# Nanobody mutations against a DUF4065 domain-containing protein

The target is a DUF4065 domain-containing protein from Eubacteriales.

Target sequence: MYDVINLSEYIITKCIKENHLINSMQLQYILYYIQKAFLIEKDKLAFLDDIRVKAWGPAISSVYDRYCGYGTMPIFFSPAKYNVAKEDKQLIDSIIESKRVLTPWDLAEELRRKDKVWKQIYKKGSGLFNKKIPVSLLKTTGGRNIWNIN

Starting nanobody, numbered sequentially: QVQLVESGGGLVQAGGSLRLSCAASRRTLSSYSMAWFRQAPGKEREFVAKILPGSGYTTYGDSVKGRFTISRDNAEYLVYLQMDSLKPEDTAVYYCAAVLGITLENPEEYYEYWGQGTQVTVSS

Predicted structure:
Amino acid sequence: MYDVINLSEYIITKCIKENHLINSMQLQYILYYIQKAFLIEKDKLAFLDDIRVKAWGPAISSVYDRYCGYGTMPIFFSPAKYNVAKEDKQLIDSIIESKRVLTPWDLAEELRRKDKVWKQIYKKGSGLFNKKIPVSLLKTTGGRNIWNIN
Amino acid sequence: QVQLVESGGGLVQAGGSLRLSCAASRRTLSSYSMAWFRQAPGKEREFVAKILPGSGYTTYGDSVKGRFTISRDNAEYLVYLQMDSLKPEDTAVYYCAAVLGITLENPEEYYEYWGQGTQVTVSS
């Protein structure tokens, strides 16, 4: 389990080093997918911070506060001091590499089309706006309307 | 569109080994999550193994964990399923499946492209 800012700086450092910069919105999406992946593949949390539903996508408040000064510009600086555990690196890196090539618009569209939590948000309107996404919903692997099950 | 072709199926004795291959007809598989599923007669299609794009994180179904290995070739044109210590209950049609990017769930509905399948028969 990681401090979410340390994980964010790992992600940013990897993207800078590999000459594929990301912005704050892409970072939020990547963190969303990492948390979901940890719950599905490892049955544990990557970080403790809540992921909330915003009109523009998933949001972690502390990550927004840390990087909002970049606006829509790529994040081009990180102290590069943070590492992930050896057993987690392959999963985390796969997600970073797959998602950083998508624009914030592409990532939002992917969530709308493929992600069960976000399909429900777009289908039902804003009833879920500003709510914490429950861990149980992030773990769901079935094809049913997740919010109706609970 | 992606057209997938499996190969390497056949008849093998229990305890033996077999390697399946999956190729896209017109492109590399480097940006795709790739999976193997199998379907035995009278049963539902079952997840076998998955490999994510990029660094290549792998996941296995419980019934094959420790015996099967999914991998990509160095050029990322092929995805393999190495099947060791085969049992009669591994007898099935094996399907290669693909989706662009990462899929985190294992249900078959998340995969967009499917091969026609290759028969694996394990004699007792």

All structures and binding outcomes here are computational predictions, not measurements.

## Y57L and Y110Q

How would binding shift if the nanobody took on Y57L and Y110Q?

It would likely weaken, so the start remains the parent sequence. In CDR2, Y57 rests against target E41, Q90 and L91, while Y110 in CDR3 only grazes target K114 and K116. The variant cannot be placed reliably, perhaps because leucine lacks Y57's broad ring.

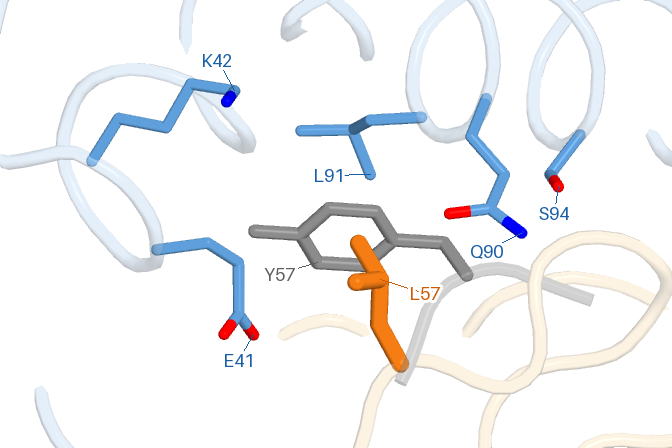
Y57L, with the old side chain gray, the new one orange, and target residues including E41, Q90 and L91 blue. Each close-up shows one of several predicted models, with close polar atoms joined by dashes; the text follows the consensus of the predictions, so the two can differ.

## E109D and Y110D

Do E109D and Y110D leave affinity unchanged?

No, predicted affinity increases, and this variant becomes the parent sequence. Neither CDR3 aspartate makes a steady contact, so contacts do not explain the gain. Added negative charge may suit target K114 and K116, which Y110 skims.

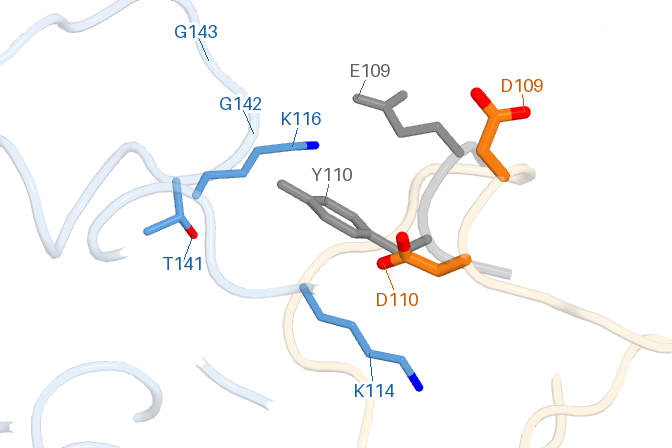
E109D and Y110D with target K114, K116 and T141.

## S55H and E105N

Could S55H and E105N boost binding?

No, they likely reduce it, and both are dropped. In CDR2, H55 keeps serine's backbone hydrogen bond to target Q90 and reaches target D93 and E97, but binder L52 and G56 lose contacts with target S94. In CDR3, neutral N105 still touches target T141 but forfeits the salt bridge to target K116. These losses may outweigh the additions, which include binder P107 meeting target T141.

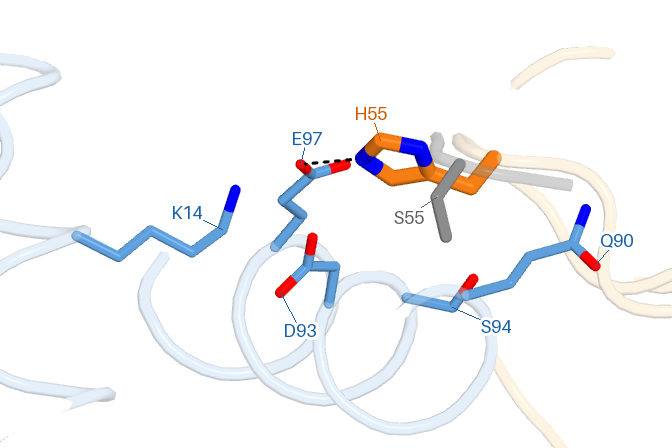
S55H with target Q90, D93, S94 and E97.

## P53F and Y57V

Do P53F and Y57V damage the interface?

Yes, binding likely suffers greatly, so the parent sequence stays. There, binder P53 hydrogen-bonds through the backbone to target S94, and Y57 covers target E41, Q90 and L91. The variant has no dependable binding geometry; valine may cover too little, or phenylalanine may crowd CDR2.

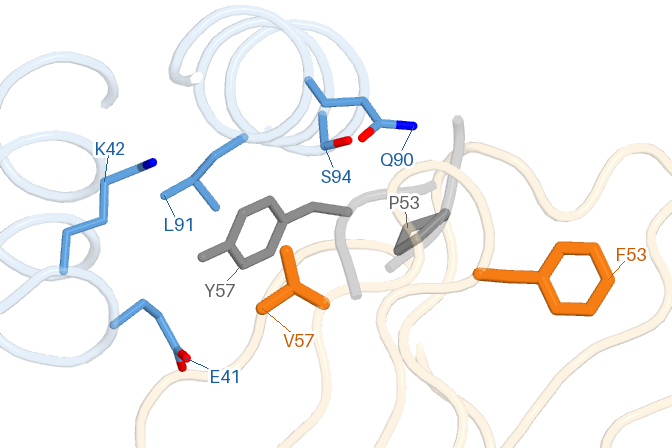
P53F and Y57V with target E41, Q90, L91 and S94.

## K50D and G56E

What would happen to binding with K50D and G56E?

It would probably weaken sharply, and neither is kept. Binder K50 forms a salt bridge with target E41, and G56 makes backbone hydrogen bonds to target Q90 and S94. The variant's placement is uncertain, but aspartate could repel target E41, and glutamate could strain CDR2 where glycine fits.

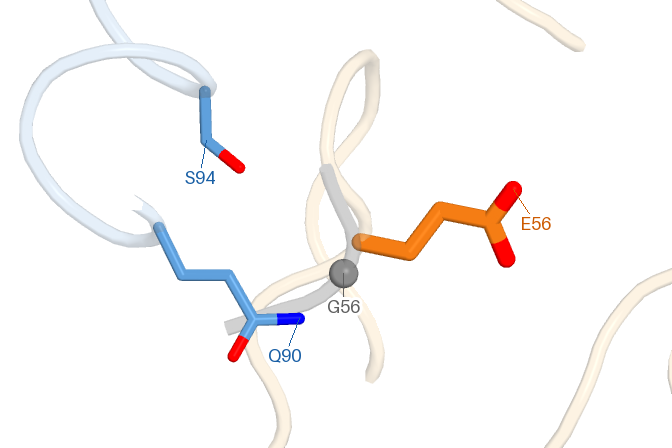
G56E with target Q90 and S94.

## Y57N and L104R

Is affinity intact after Y57N and L104R?

No, predicted affinity drops steeply, and the parent sequence stands. No trustworthy complex emerges. Asparagine removes the ring lying against target E41, Q90 and L91. Arginine puts positive charge where CDR3's L104 nestles against target K36 and A37, plausibly a poor match.

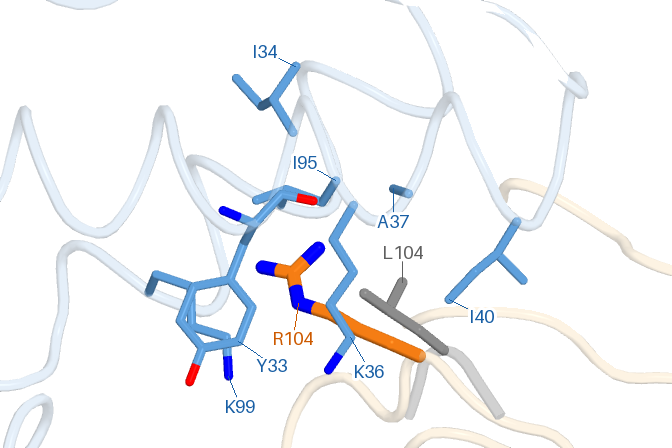
L104R, laid onto the parent sequence's pose, with target K36, A37 and I40.

## S55A and I102L

Could S55A and I102L tighten the nanobody's hold?

Yes, they likely boost binding, and both join the parent sequence. A55 retains the backbone hydrogen bonds to target Q90 and E97, while its packing moves from target Q90 to D93 and S94. In CDR3, L102 keeps target I95 but trades target S94 and S98 for K99, and binder P53 now meets target S98. A snugger fit along this helix may be responsible, through either mutation or both.

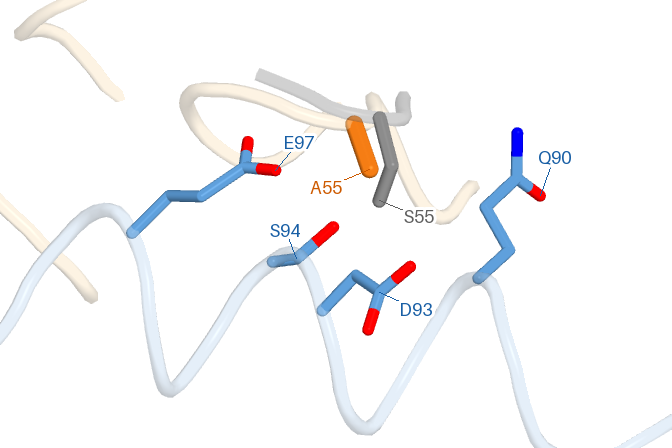
S55A with target Q90, D93, S94 and E97.

## A55L and E105F

Can you tell whether A55L and E105F harm the interface?

They likely harm it severely and are discarded. The variant cannot be positioned with confidence. Phenylalanine cannot form E105's salt bridges, now to target K36 and K116, and leucine may be too bulky where A55 sits against target D93 and S94.

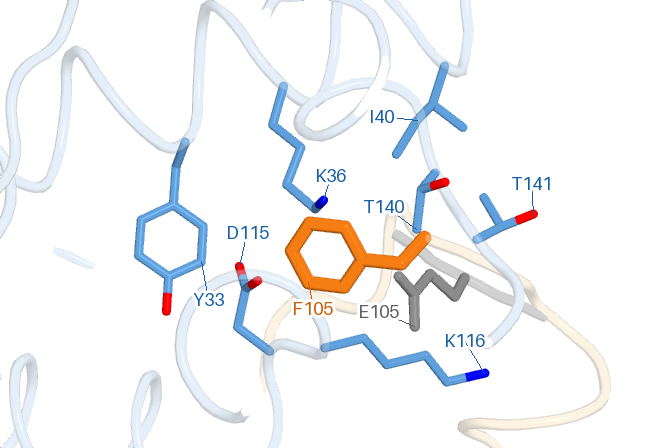
E105F with target K36, K116 and T141.

## Y57L and L100F

How would binding respond to Y57L and L100F?

It would likely become much weaker, leaving the parent sequence in place. Binder Y57 contacts target E41, Q90, L91 and S94, whereas CDR3's L100 merely brushes target K114. The bound arrangement is unresolved, as in the earlier Y57L variant, which casts suspicion on the shared mutation.

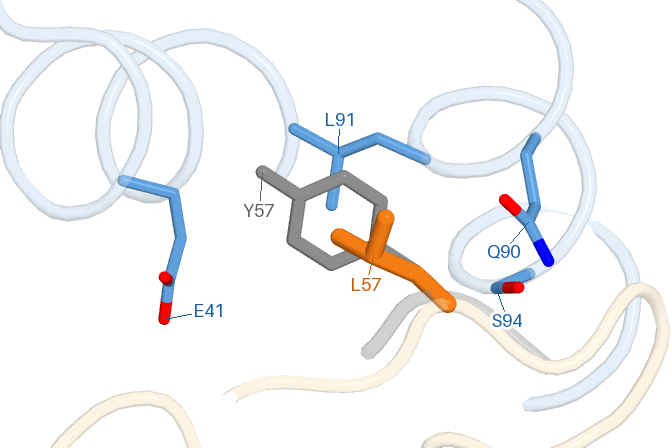
Y57L with target E41, Q90, L91 and S94.

## Y57E and L102Y

Do Y57E and L102Y preserve affinity?

No, computed affinity falls heavily, and neither carries forward. The variant finds no convincing orientation. Glutamate replaces Y57's ring with negative charge beside target E41, and tyrosine may overfill L102's place against target I95 and K99.

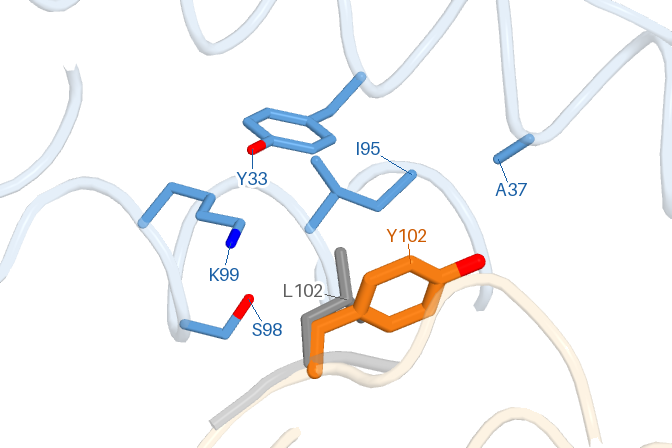
L102Y, laid onto the parent sequence's pose, with target I95, S98 and K99.

## S31R and T58P

Might S31R and T58P raise affinity?

Yes, they likely do, giving a new parent sequence. In CDR1, S31 has no steady contact, while R31 just reaches target V101 and L102. P58, like the threonine before it, grazes target Q90. Such light contacts explain little, though proline might stiffen CDR2 beside Y57.

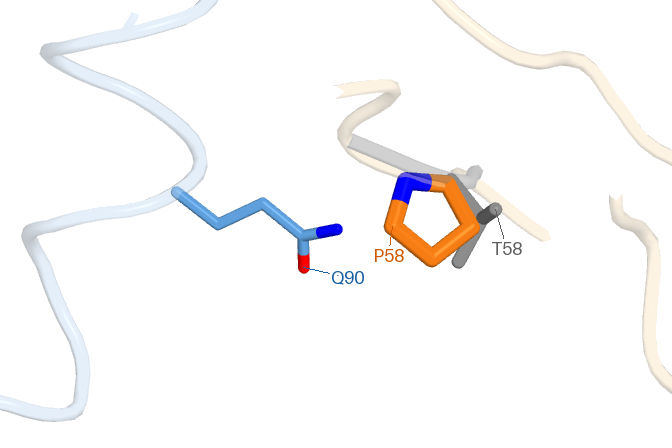
T58P with target Q90.

## L52Y and T59Y

Would L52Y and T59Y damage the interface?

Yes, binding likely suffers badly, so both are rejected. Y52 keeps leucine's contact with target S94, touches target L91 and hydrogen-bonds to target E41. However, Y59 meets that glutamate without threonine's hydrogen bond, and binder L102 loses target I95. Two large rings in CDR2 may disturb the surrounding fit.

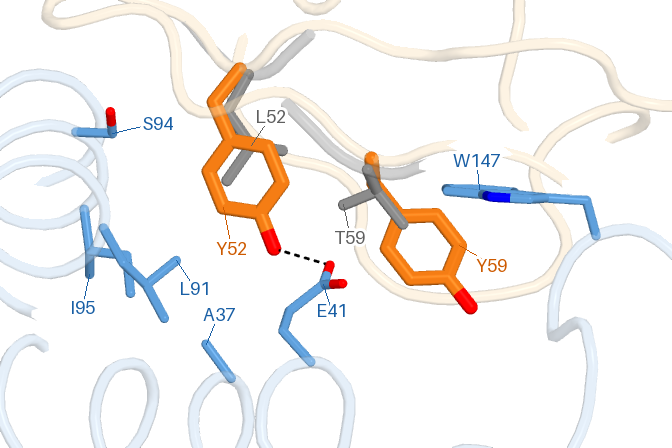
L52Y and T59Y with target E41, L91, S94 and I95.

## P53S and G56Q

How would P53S and G56Q shift binding?

It would probably weaken, so the parent sequence is unchanged. Serine replaces proline's packing against target S98 with hydrogen bonds, Q56 keeps the backbone bonds to target Q90 and S94, and binder A55 gains one to target S94. These contacts do not explain the decline; proline and glycine may help shape the loop.

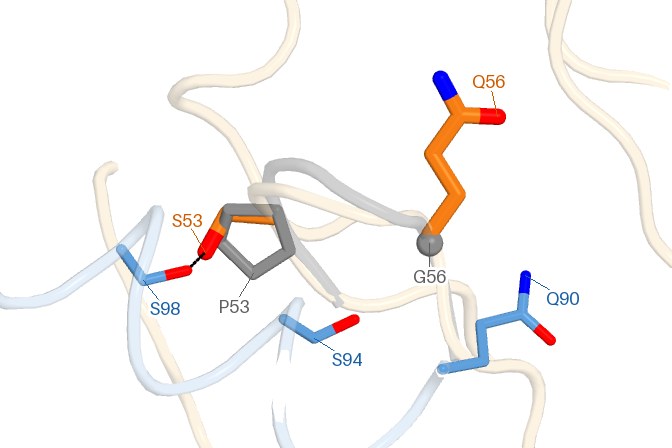
P53S and G56Q with target Q90, S94 and S98.

## T28S and P107G

Do T28S and P107G leave affinity where it is?

No, modelled affinity rises, and both enter the parent sequence. Neither position, in CDR1 and CDR3 respectively, steadily contacts the target before or after, and binder E105 even loses its salt bridge to target K36. The contacts leave this gain unexplained.

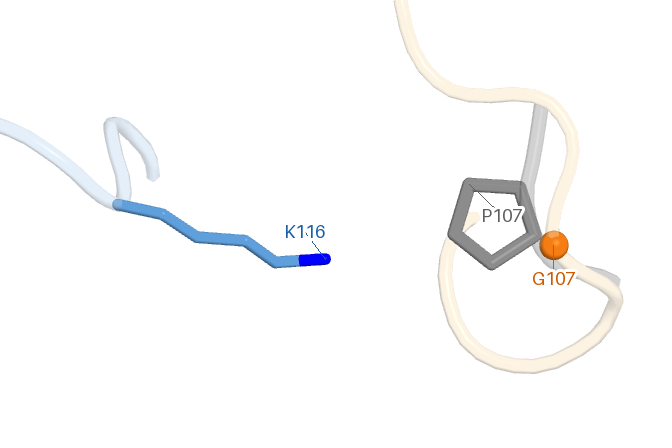
P107G with target K116.

## L100N and E108R

Could L100N and E108R strengthen binding?

No, it likely stays about level, and the parent sequence is retained. Binder position 100 only skims target K114 with either side chain, and position 108 has no lasting contact, which may explain the tolerance.

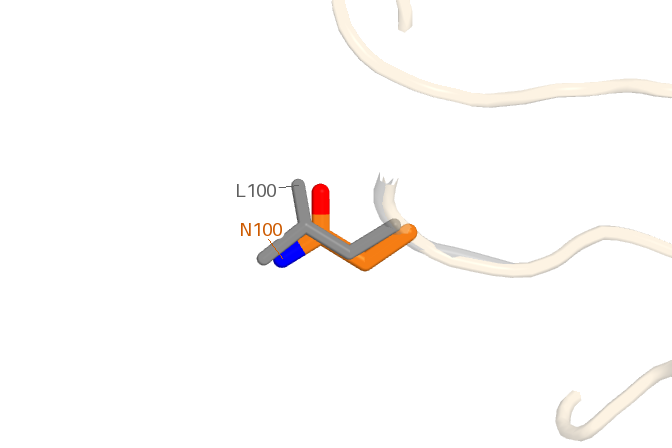
L100N, with no target residue close enough to draw.

## S33T and E108R

Do S33T and E108R hurt the interface?

No, binding likely holds about steady, though neither is adopted. Binder positions 33 in CDR1 and 108 in CDR3 make no persistent target contact before or after, so little seems to be at stake.

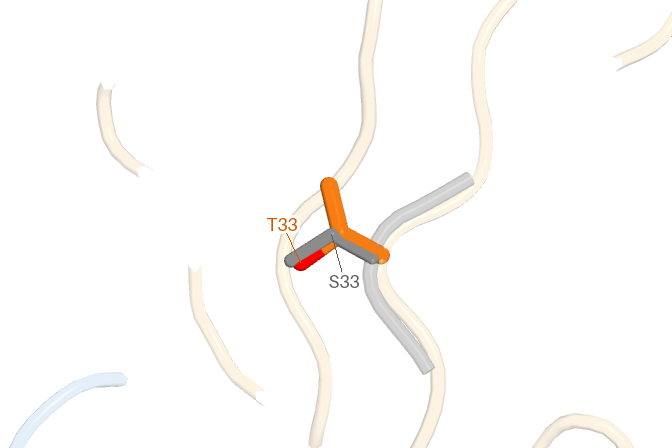
S33T, with no target residue near enough to show.

## The resulting design and what the target favors

The best design carries T28S, S31R, S55A, T58P, I102L, P107G, E109D and Y110D. It is predicted to bind far better than the start, with a confidently modelled interface.

Final sequence: QVQLVESGGGLVQAGGSLRLSCAASRRSLSRYSMAWFRQAPGKEREFVAKILPGAGYPTYGDSVKGRFTISRDNAEYLVYLQMDSLKPEDTAVYYCAAVLGLTLENGEDDYEYWGQGTQVTVSS

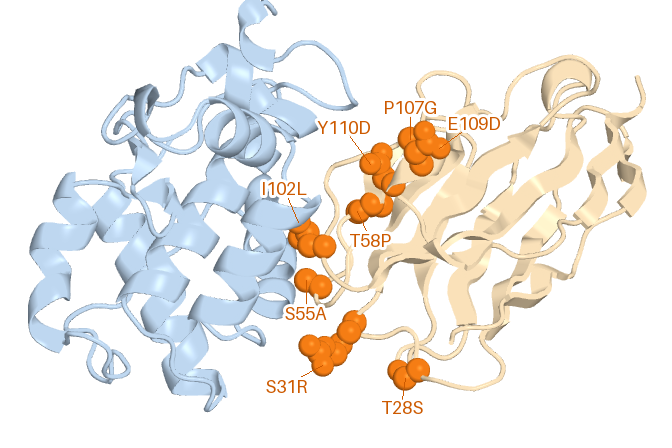
The final complex, with the target pale blue, the binder pale orange and the mutated side chains as orange spheres.

Because the mutations come in pairs, preferences at single positions are inferences. In CDR2, the predictions favor tyrosine at 57 against target E41, Q90 and L91; every variant replacing it fares worse. They also favor positive K50 and hydrogen-bonding T59 beside target E41, with compact L52, P53, A55 and G56 along the target helix from Q90 to S98.

In CDR3, they favor aliphatic side chains: L102 against target I95, S98 and K99, and L104 against target K36, A37 and I40. Acidic residues suit binder positions 105 and 110, both of which form salt bridges with target K116 in the final model.

The predictions argue against removing the ring at binder position 57, adding bulk at 52, 55, 56, 59 or 102, replacing P53, placing negative charge near target E41, putting arginine at 104, or neutralizing E105.